# Substitutions in a minibinder against a DUF465 domain-containing protein

The target is a DUF465 domain-containing protein from Alphaproteobacteria: MTHISQDLHNAFPDDEAVLRQLKAEDRHFQTLSARFDELDEEVLRIEAGTEPASDIRLEEIKKHRLALLDEIAACVAAAKTAA

The starting design is a 63-residue minibinder: MSAIEYLKRRFPGYSLPRLTLLLNDARRERRLAARRHGHHYHEEDDKEEAIAYVRRKLREYEQ

The two are predicted to dock like this:
């Protein structure tokens, strides 16, 4: 399922068209964004108190999410320069 | 000056997406804390604390 989280849209506010194109056409982006969304939803559940987790685990998830964001940013940058 | 504009100027070595994600984490945590205390969250009133959160995380994640 191709899904883009609100946090991802917020991180690239001027690139909506590029994100839409990548979501539709780029398999690597689809994989990265799906993994980002999974981690982002887990952060939201932990912070809302509906999923138990230690402070250390929450920070590890946030670090992994940030690393995925960096990879996604590379996809966005590559798409913008190919245009 | 908005919080994100300040962060971009103060931490120009970090990408805007990275700064934005961390700022949103800070605002979400502070919004949840305000709710627990029965207060409405206004991000303009919490700007300096959100910036402090981001600064702390940038330092922590560099280690």
């Amino acid at each position: 399922m191709t899904h883009i989280s609100q946090d991802l849209h917020n991180a690239f506010p001027d690139d909506e068209a590029v994100l839409r194109q990548l979501k539709a056409e780029d398999r690597h982006f689809q994989t990265l964004s799906a993994r980002f969304d999974e981690l982002d939803e887990e952060v939201l559940r932990i912070e809302a108190g509906t999923e138990p987790a230690s402070d250390i685990r929450l920070e590890e998830i946030k670090k992994h999410r940030l690393a995925l964001l960096d990879e996604i940013a590379a996809c966005v940058a590559a798409a913008k320069t190919a245009a | 000056m908005s919080a994100i504009e300040y962060l971009k100027r103060r931490f120009p070595g970090y990408s805007l997406p990275r700064l934005t994600l961390l700022l949103n984490d800070a605002r979400r945590e502070r919004r949840l804390a305000a709710r627990r205390h029965g207060h409405h969250y206004h991000e303009e009133d919490d700007k300096e604390e959100a910036i402090a959160y981001v600064r702390r995380k940038l330092r922590e994640y560099e280690q």

The site is largely helical. Target A11, F12, F36, L66 and L69 form a hydrophobic patch, bordered by acidic D7, E47, E59 and D70 and basic K62, K63 and R65. The binder meets it with helices 2 and 3. All structures and binding changes are computational predictions rather than measurements. Each variant is made from the current lead, initially the starting design, and compared with it.

## R28→Y and Y61→N

Binder R28, in helix 2, forms salt bridges with target D7 and E47, while Y61, in helix 3, hydrogen-bonds to target E59 and rests against K63 and L66. The substitutions give a worse predicted binder. No reliable pose emerges, so the loss of charge and aromatic surface is only a plausible cause.

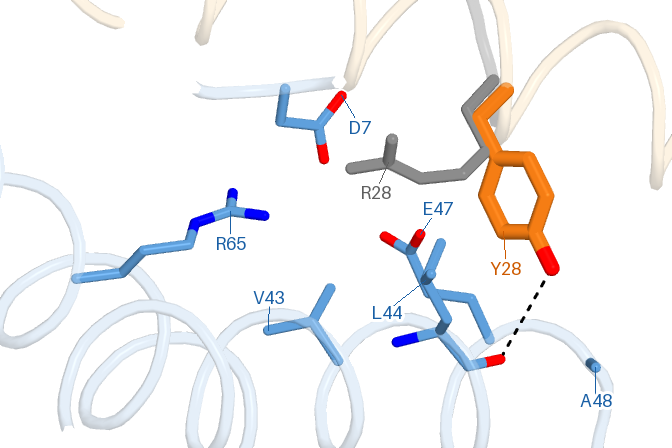
R28→Y near target D7, L44, E47 and R65, with the old side chain gray, the new one orange and target residues blue. Here and below, any dashes link polar atoms that lie close in one sampled model; the text goes by what most predictions agree on, which may be fewer bonds.

## R18→N, L21→D, R28→N and K57→R

Binder R18, R28 and K57 pair with target carboxylates, and L21 sits among target F36, L66 and L69. The predicted consequence is greatly weakened binding. The variant cannot be placed with confidence. Burying aspartate in a hydrophobic patch is probably costly, although its effect is not isolated.

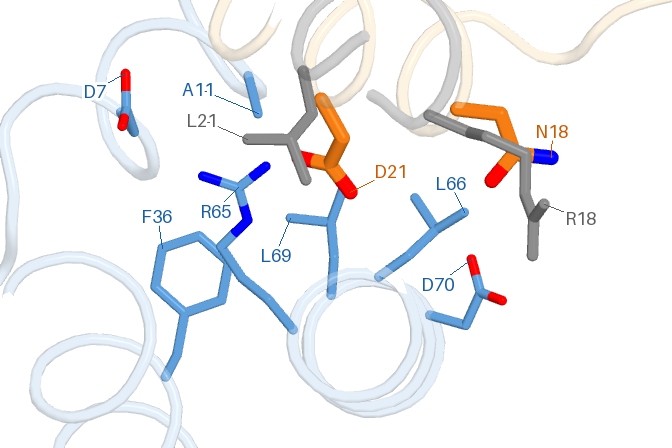
L21→D and R18→N, overlaid on the earlier pose, near target F36, L66, L69 and D70.

## P17→W

Binder P17, in helix 2, lies against target A11, F12 and L69. The binder with tryptophan here is predicted to roughly match the current lead, and is not retained. The indole reaches target L8, L19, I72, A73 and V76, but binder T20 loses target A11 and binder L21 loses target D7, perhaps offsetting the gain.

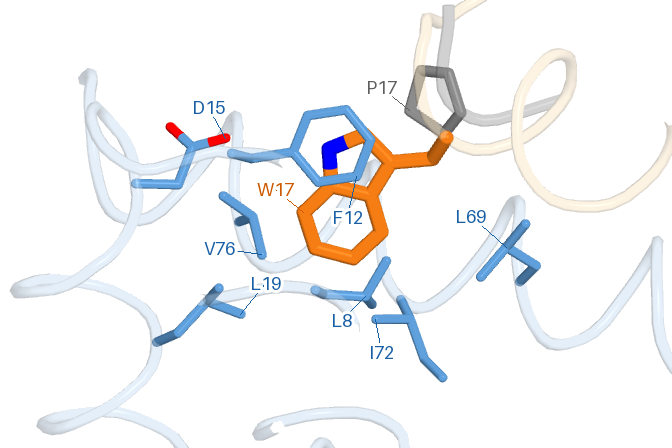
P17→W among target L8, F12, L19, L69, I72 and V76.

## K8→R, P17→A, N24→Q and L32→R

Binder K8, in helix 1, has no steady partner; P17 meets the hydrophobic patch, N24 grazes target D7 and N10, and L32 touches target E47. The substitutions give essentially no change in predicted binding and are set aside. A17 and R32 keep their predecessors' partners, suggesting some tolerance at both positions.

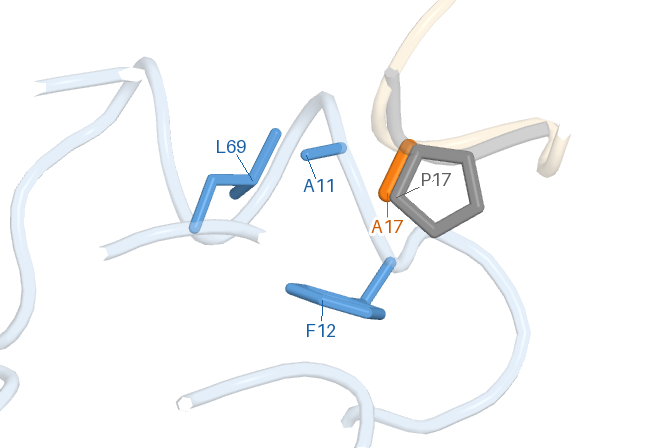
P17→A beside target A11, F12 and L69.

## D25→Q

Binder D25, in helix 2, forms a salt bridge with target R65. The predicted consequence is strengthened binding, and this variant becomes the current lead. Q25 hydrogen-bonds to R65 and lies along target K62, while binder L22 gains target L66, though some neighbouring contacts lapse. The longer, neutral amide may preserve a polar interaction while adding packing and costing less to desolvate.

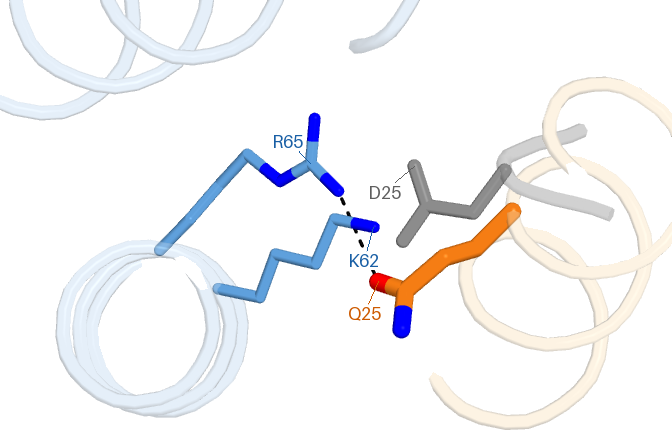
D25→Q beside target K62 and R65.

## R18→W and Q25→M

Binder R18 touches target L66 and pairs with D70, while Q25 engages target K62 and R65. The variant is predicted to underperform the current lead by a wide margin. Its pose is uncertain, but neither replacement can reproduce the original polar interaction, which may explain the loss.

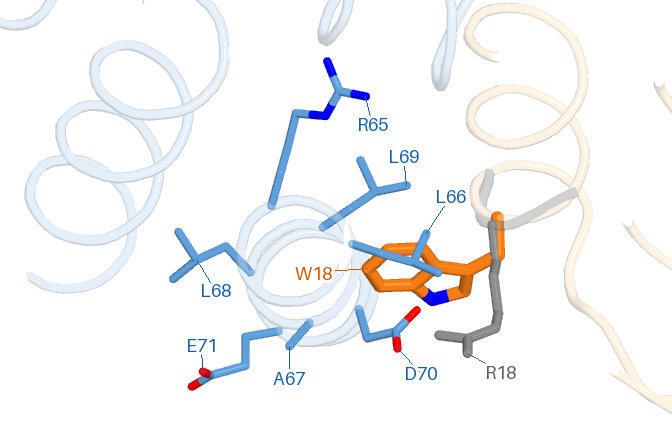
R18→W, overlaid on the earlier pose, near target L66, L69 and D70.

## S2→T and Q25→D

Binder S2 lies in a loop without steady target contact, whereas Q25 hydrogen-bonds to target R65. The pair gives a worse predicted binder. D25 restores the R65 salt bridge but gives up target K62, and binder L22 leaves target L66. Since T2 gains no partner, the reversion is the likelier cause.

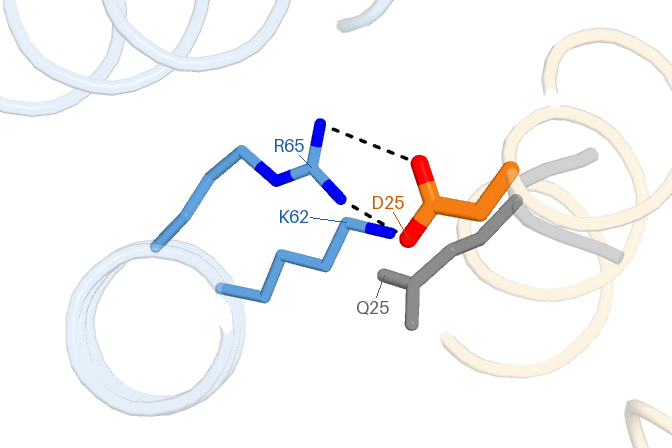
Q25→D beside target K62 and R65.

## L22→I, N24→V, E60→R and Y61→L

Binder L22 touches target L66, N24 grazes target N10, and E60 and Y61 both adjoin target E59. The computed consequence is greatly weakened binding. There is no dependable pose to interpret, although removing the tyrosine ring and its hydrogen bond may contribute.

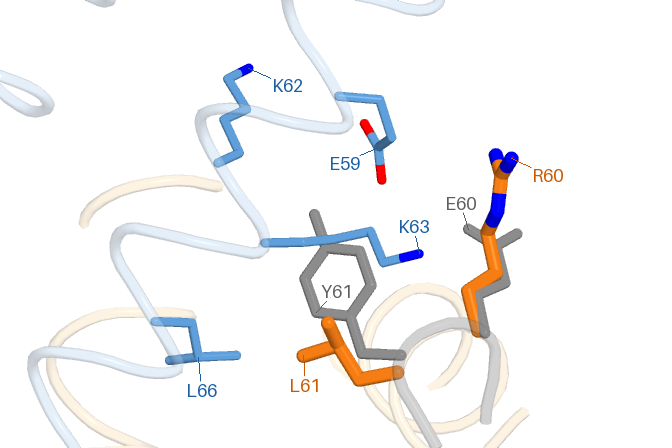
Y61→L and E60→R, overlaid on the earlier pose, near target E59, K62, K63 and L66.

## A3→V and A26→Y

Neither binder A3, in helix 1, nor A26, in helix 2, contacts the target steadily. The variant is predicted to outbind the current lead, and both substitutions are carried forward. Neither new side chain acquires a steady partner, so the contacts do not explain the gain.

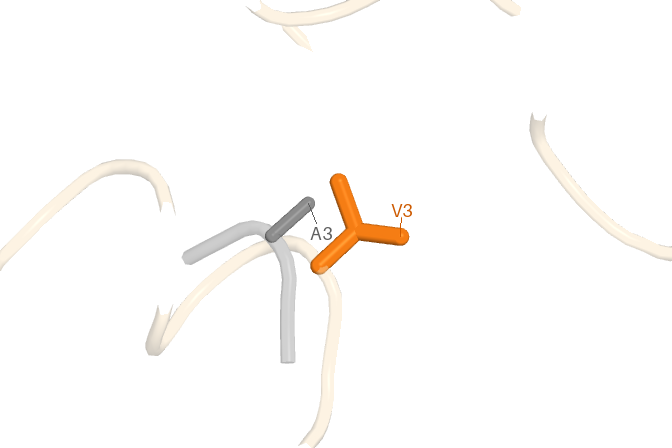
A3→V, with no target residue close enough to be drawn.

## L32→F

Binder L32, in helix 2, rests against target E47. Phenylalanine gives a worse predicted binder. The ring reaches target L44 and A48 as well as E47, so broader contact need not be better; its rigid bulk may fit poorly beside the carboxylate.

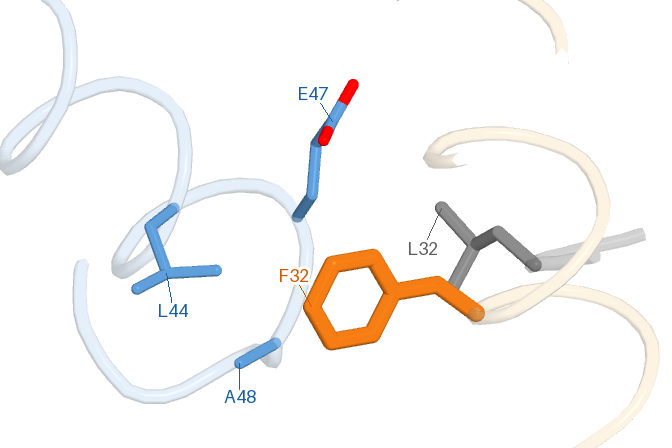
L32→F beside target L44, E47 and A48.

## E29→F

Binder E29, in helix 2, forms a salt bridge with target K62 while lying near acidic target E47 and E59. The predicted consequence is greatly weakened binding. F29 finds no steady partner, suggesting that the salt bridge is worth more than relief from the neighbouring like charges.

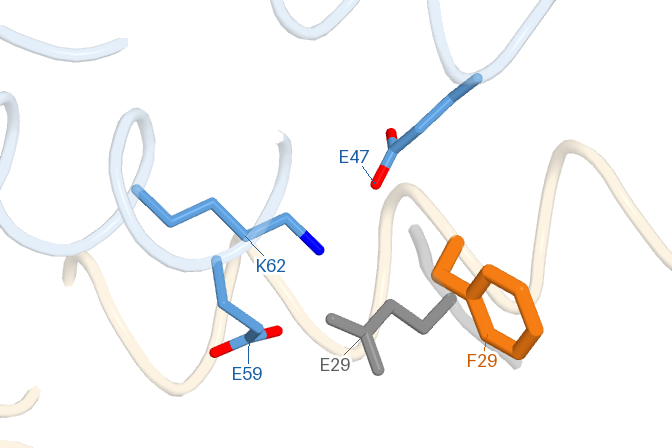
E29→F near target E47, E59 and K62.

## R28→Y and Y61→S

Binder R28 pairs with target D7, and Y61 engages target E59, K63 and L66. The variant is expected to underperform the current lead. Y28 lies against target L44 and E47 but forms no salt bridge, and the short S61 loses steady contact altogether. Either loss could be responsible.

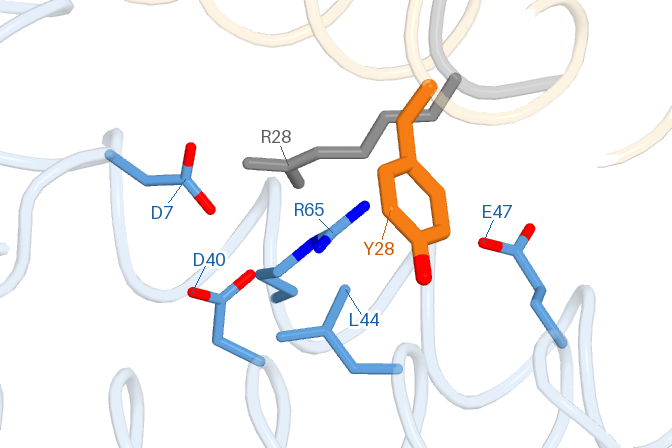
R28→Y near target D7, L44, E47 and R65.

## E29→A and K57→E

Binder E29 pairs with target K62, and K57, in helix 3, with target E59. The substitutions give a far worse predicted binder. A29 touches target E47, while E57 takes over K62 but approaches the like charge of E47. Binder L21 also loses target L66, suggesting that the altered charges shift the binder across the site.

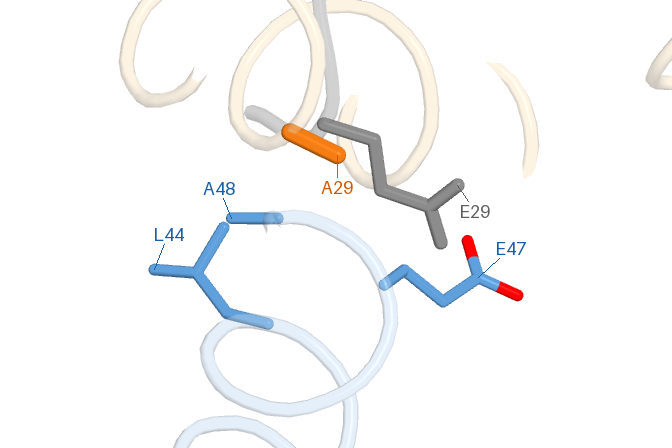
E29→A, with the old binder overlaid on the new pose, near target L44, E47 and A48.

## T20→M, L32→N, K57→N and Y61→E

Binder T20 touches target A11, L32 touches target E47, and K57 and Y61 both engage target E59. The modelled consequence is greatly weakened binding. No pose is well defined, but removing a positive charge and adding a negative one near E59 is plausibly unfavourable.

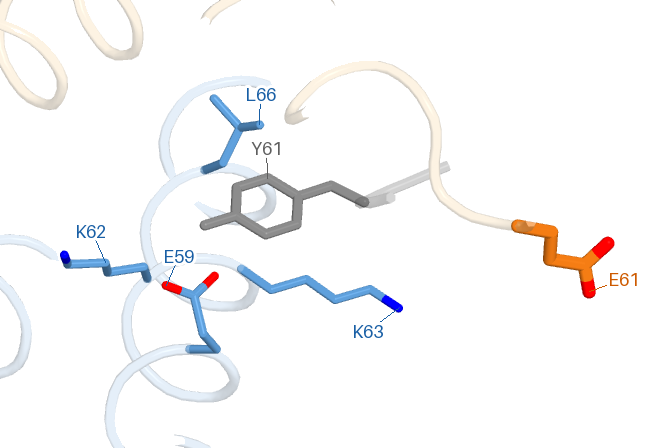
Y61→E, overlaid on the earlier pose, near target E59, K62, K63 and L66.

## L21→A and Q25→D

Binder L21 nestles among target F36, L66 and L69, and Q25 meets target K62 and R65. The variant is predicted to fall far short of the current lead. A21 only grazes the leucines, while D25 pairs with R65. The deficit exceeds that of the earlier Q25→D variant, suggesting an added cost from lost hydrophobic packing.

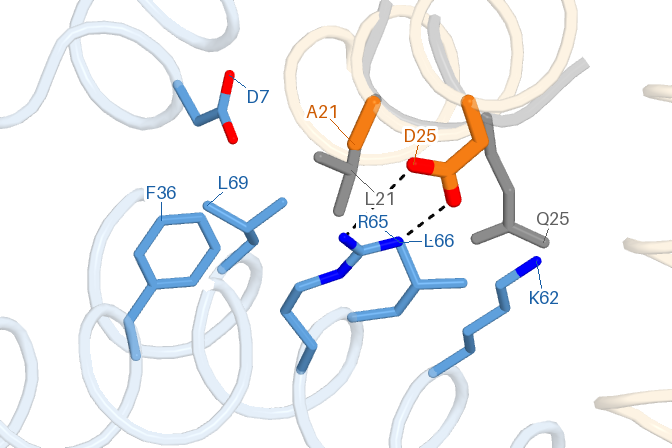
L21→A and Q25→D near target F36, K62, R65, L66 and L69.

## Q25→D

Binder Q25, which touches target K62 and hydrogen-bonds to R65, is here changed alone. The result is a worse predicted binder. D25 again pairs with R65 and loses K62, supporting the inference that glutamine's reach serves this position better than a complementary charge.

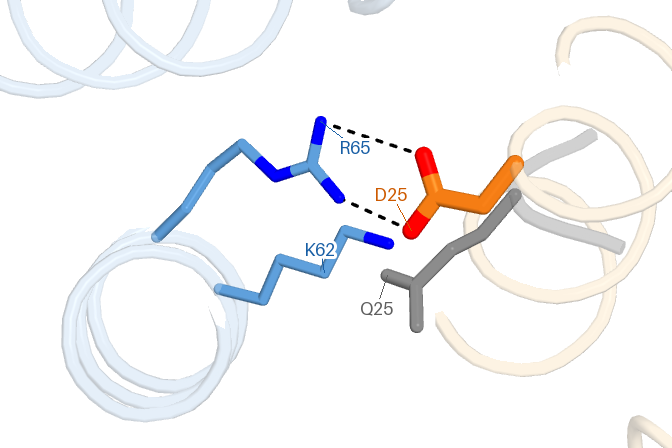
Q25→D beside target K62 and R65.

## N24→M, K47→F, I51→E and E60→R

Binder N24 grazes target N10. In helix 3, K47 and I51 lack steady partners, and E60 faces the like charge of target E59. The predicted consequence is strengthened binding, and all four substitutions enter the current lead. M24 lies against target D7 and N10, and R60 against E59, while F47 and E51 make no steady contact. Better packing and reduced repulsion are likely contributors, though neither is isolated.

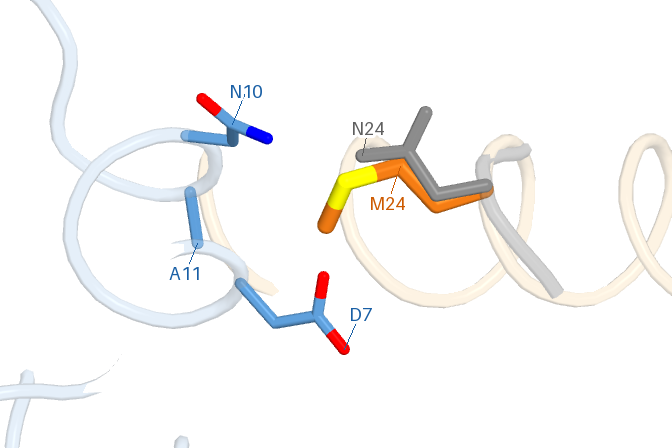
N24→M beside target D7, N10 and A11.

## R18→T, L21→S, M24→K and E62→L

Binder R18 pairs with target D70, L21 occupies the hydrophobic patch, M24 meets target D7 and N10, and E62 has no steady partner. The variant is predicted to underperform the current lead severely. Its placement is unresolved, but short polar residues at 18 and 21 probably sacrifice both the salt bridge and the central packing.

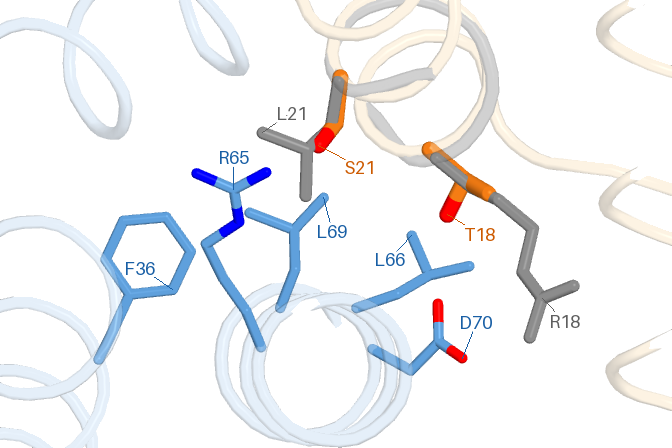
L21→S and R18→T, overlaid on the earlier pose, near target F36, L66, L69 and D70.

## L22→I, M24→L, Q25→D and Y41→H

Binder L22 touches target L66, M24 meets target D7 and N10, and Q25 engages target K62 and R65; loop residue Y41 has no steady partner. Together the substitutions give a far worse predicted binder. L24 keeps its partners, but I22 loses L66, D25 loses K62, and binder Y61 parts from target E59. These losses may compound one another.

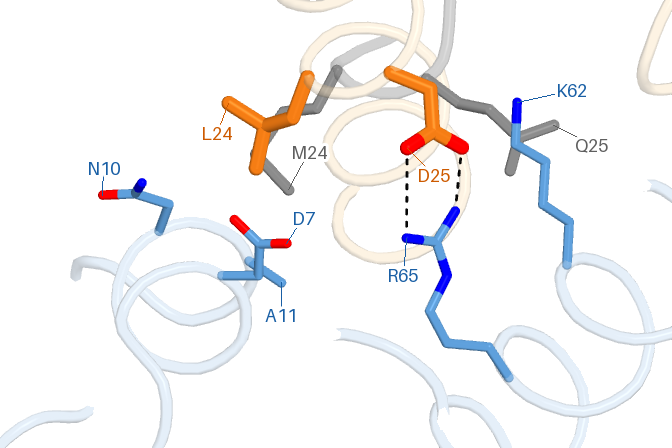
M24→L and Q25→D near target D7, N10, K62 and R65.

## The final design and the preferences of the site

The best design carries A3→V, N24→M, D25→Q, A26→Y, K47→F, I51→E and E60→R. It has a confidently modelled interface and is predicted to bind far better than the starting design.

Its sequence is: MSVIEYLKRRFPGYSLPRLTLLLMQYRRERRLAARRHGHHYHEEDDFEEAEAYVRRKLRRYEQ

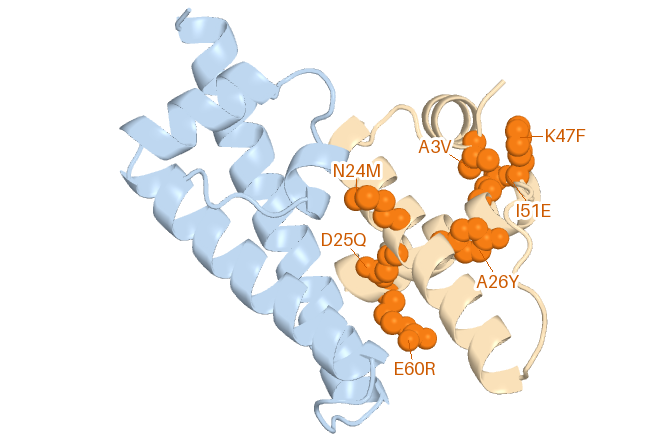
The final complex, with the target pale blue, the binder pale orange and side chains that differ from the start as orange spheres.

The predictions favour a hydrophobic centre on binder helix 2 with well-matched polar residues around it. Leucine at 21 covers target F36, L66 and L69, supported by leucine at 22. The clearest single-position evidence is for glutamine at 25, against target K62 and R65, and glutamate at 29, paired with K62. Combined substitutions suggest keeping arginines at 18 and 28 for target D70 and D7, and, on helix 3, lysine at 57 and tyrosine at 61 for target E59. Methionine at 24 and arginine at 60 are favoured as part of a group, as are valine at 3 and tyrosine at 26, whose benefit remains unexplained.

The predictions disfavour aspartate at 25 and phenylalanine at 29 or 32 and, less directly, small or polar residues at 21, acidic residues at 57 or 61, and loss of the tyrosine at 61. Extra bulk at 17 brings no predicted gain, so a side chain that suits its neighbours appears more useful than one that simply touches more of the target.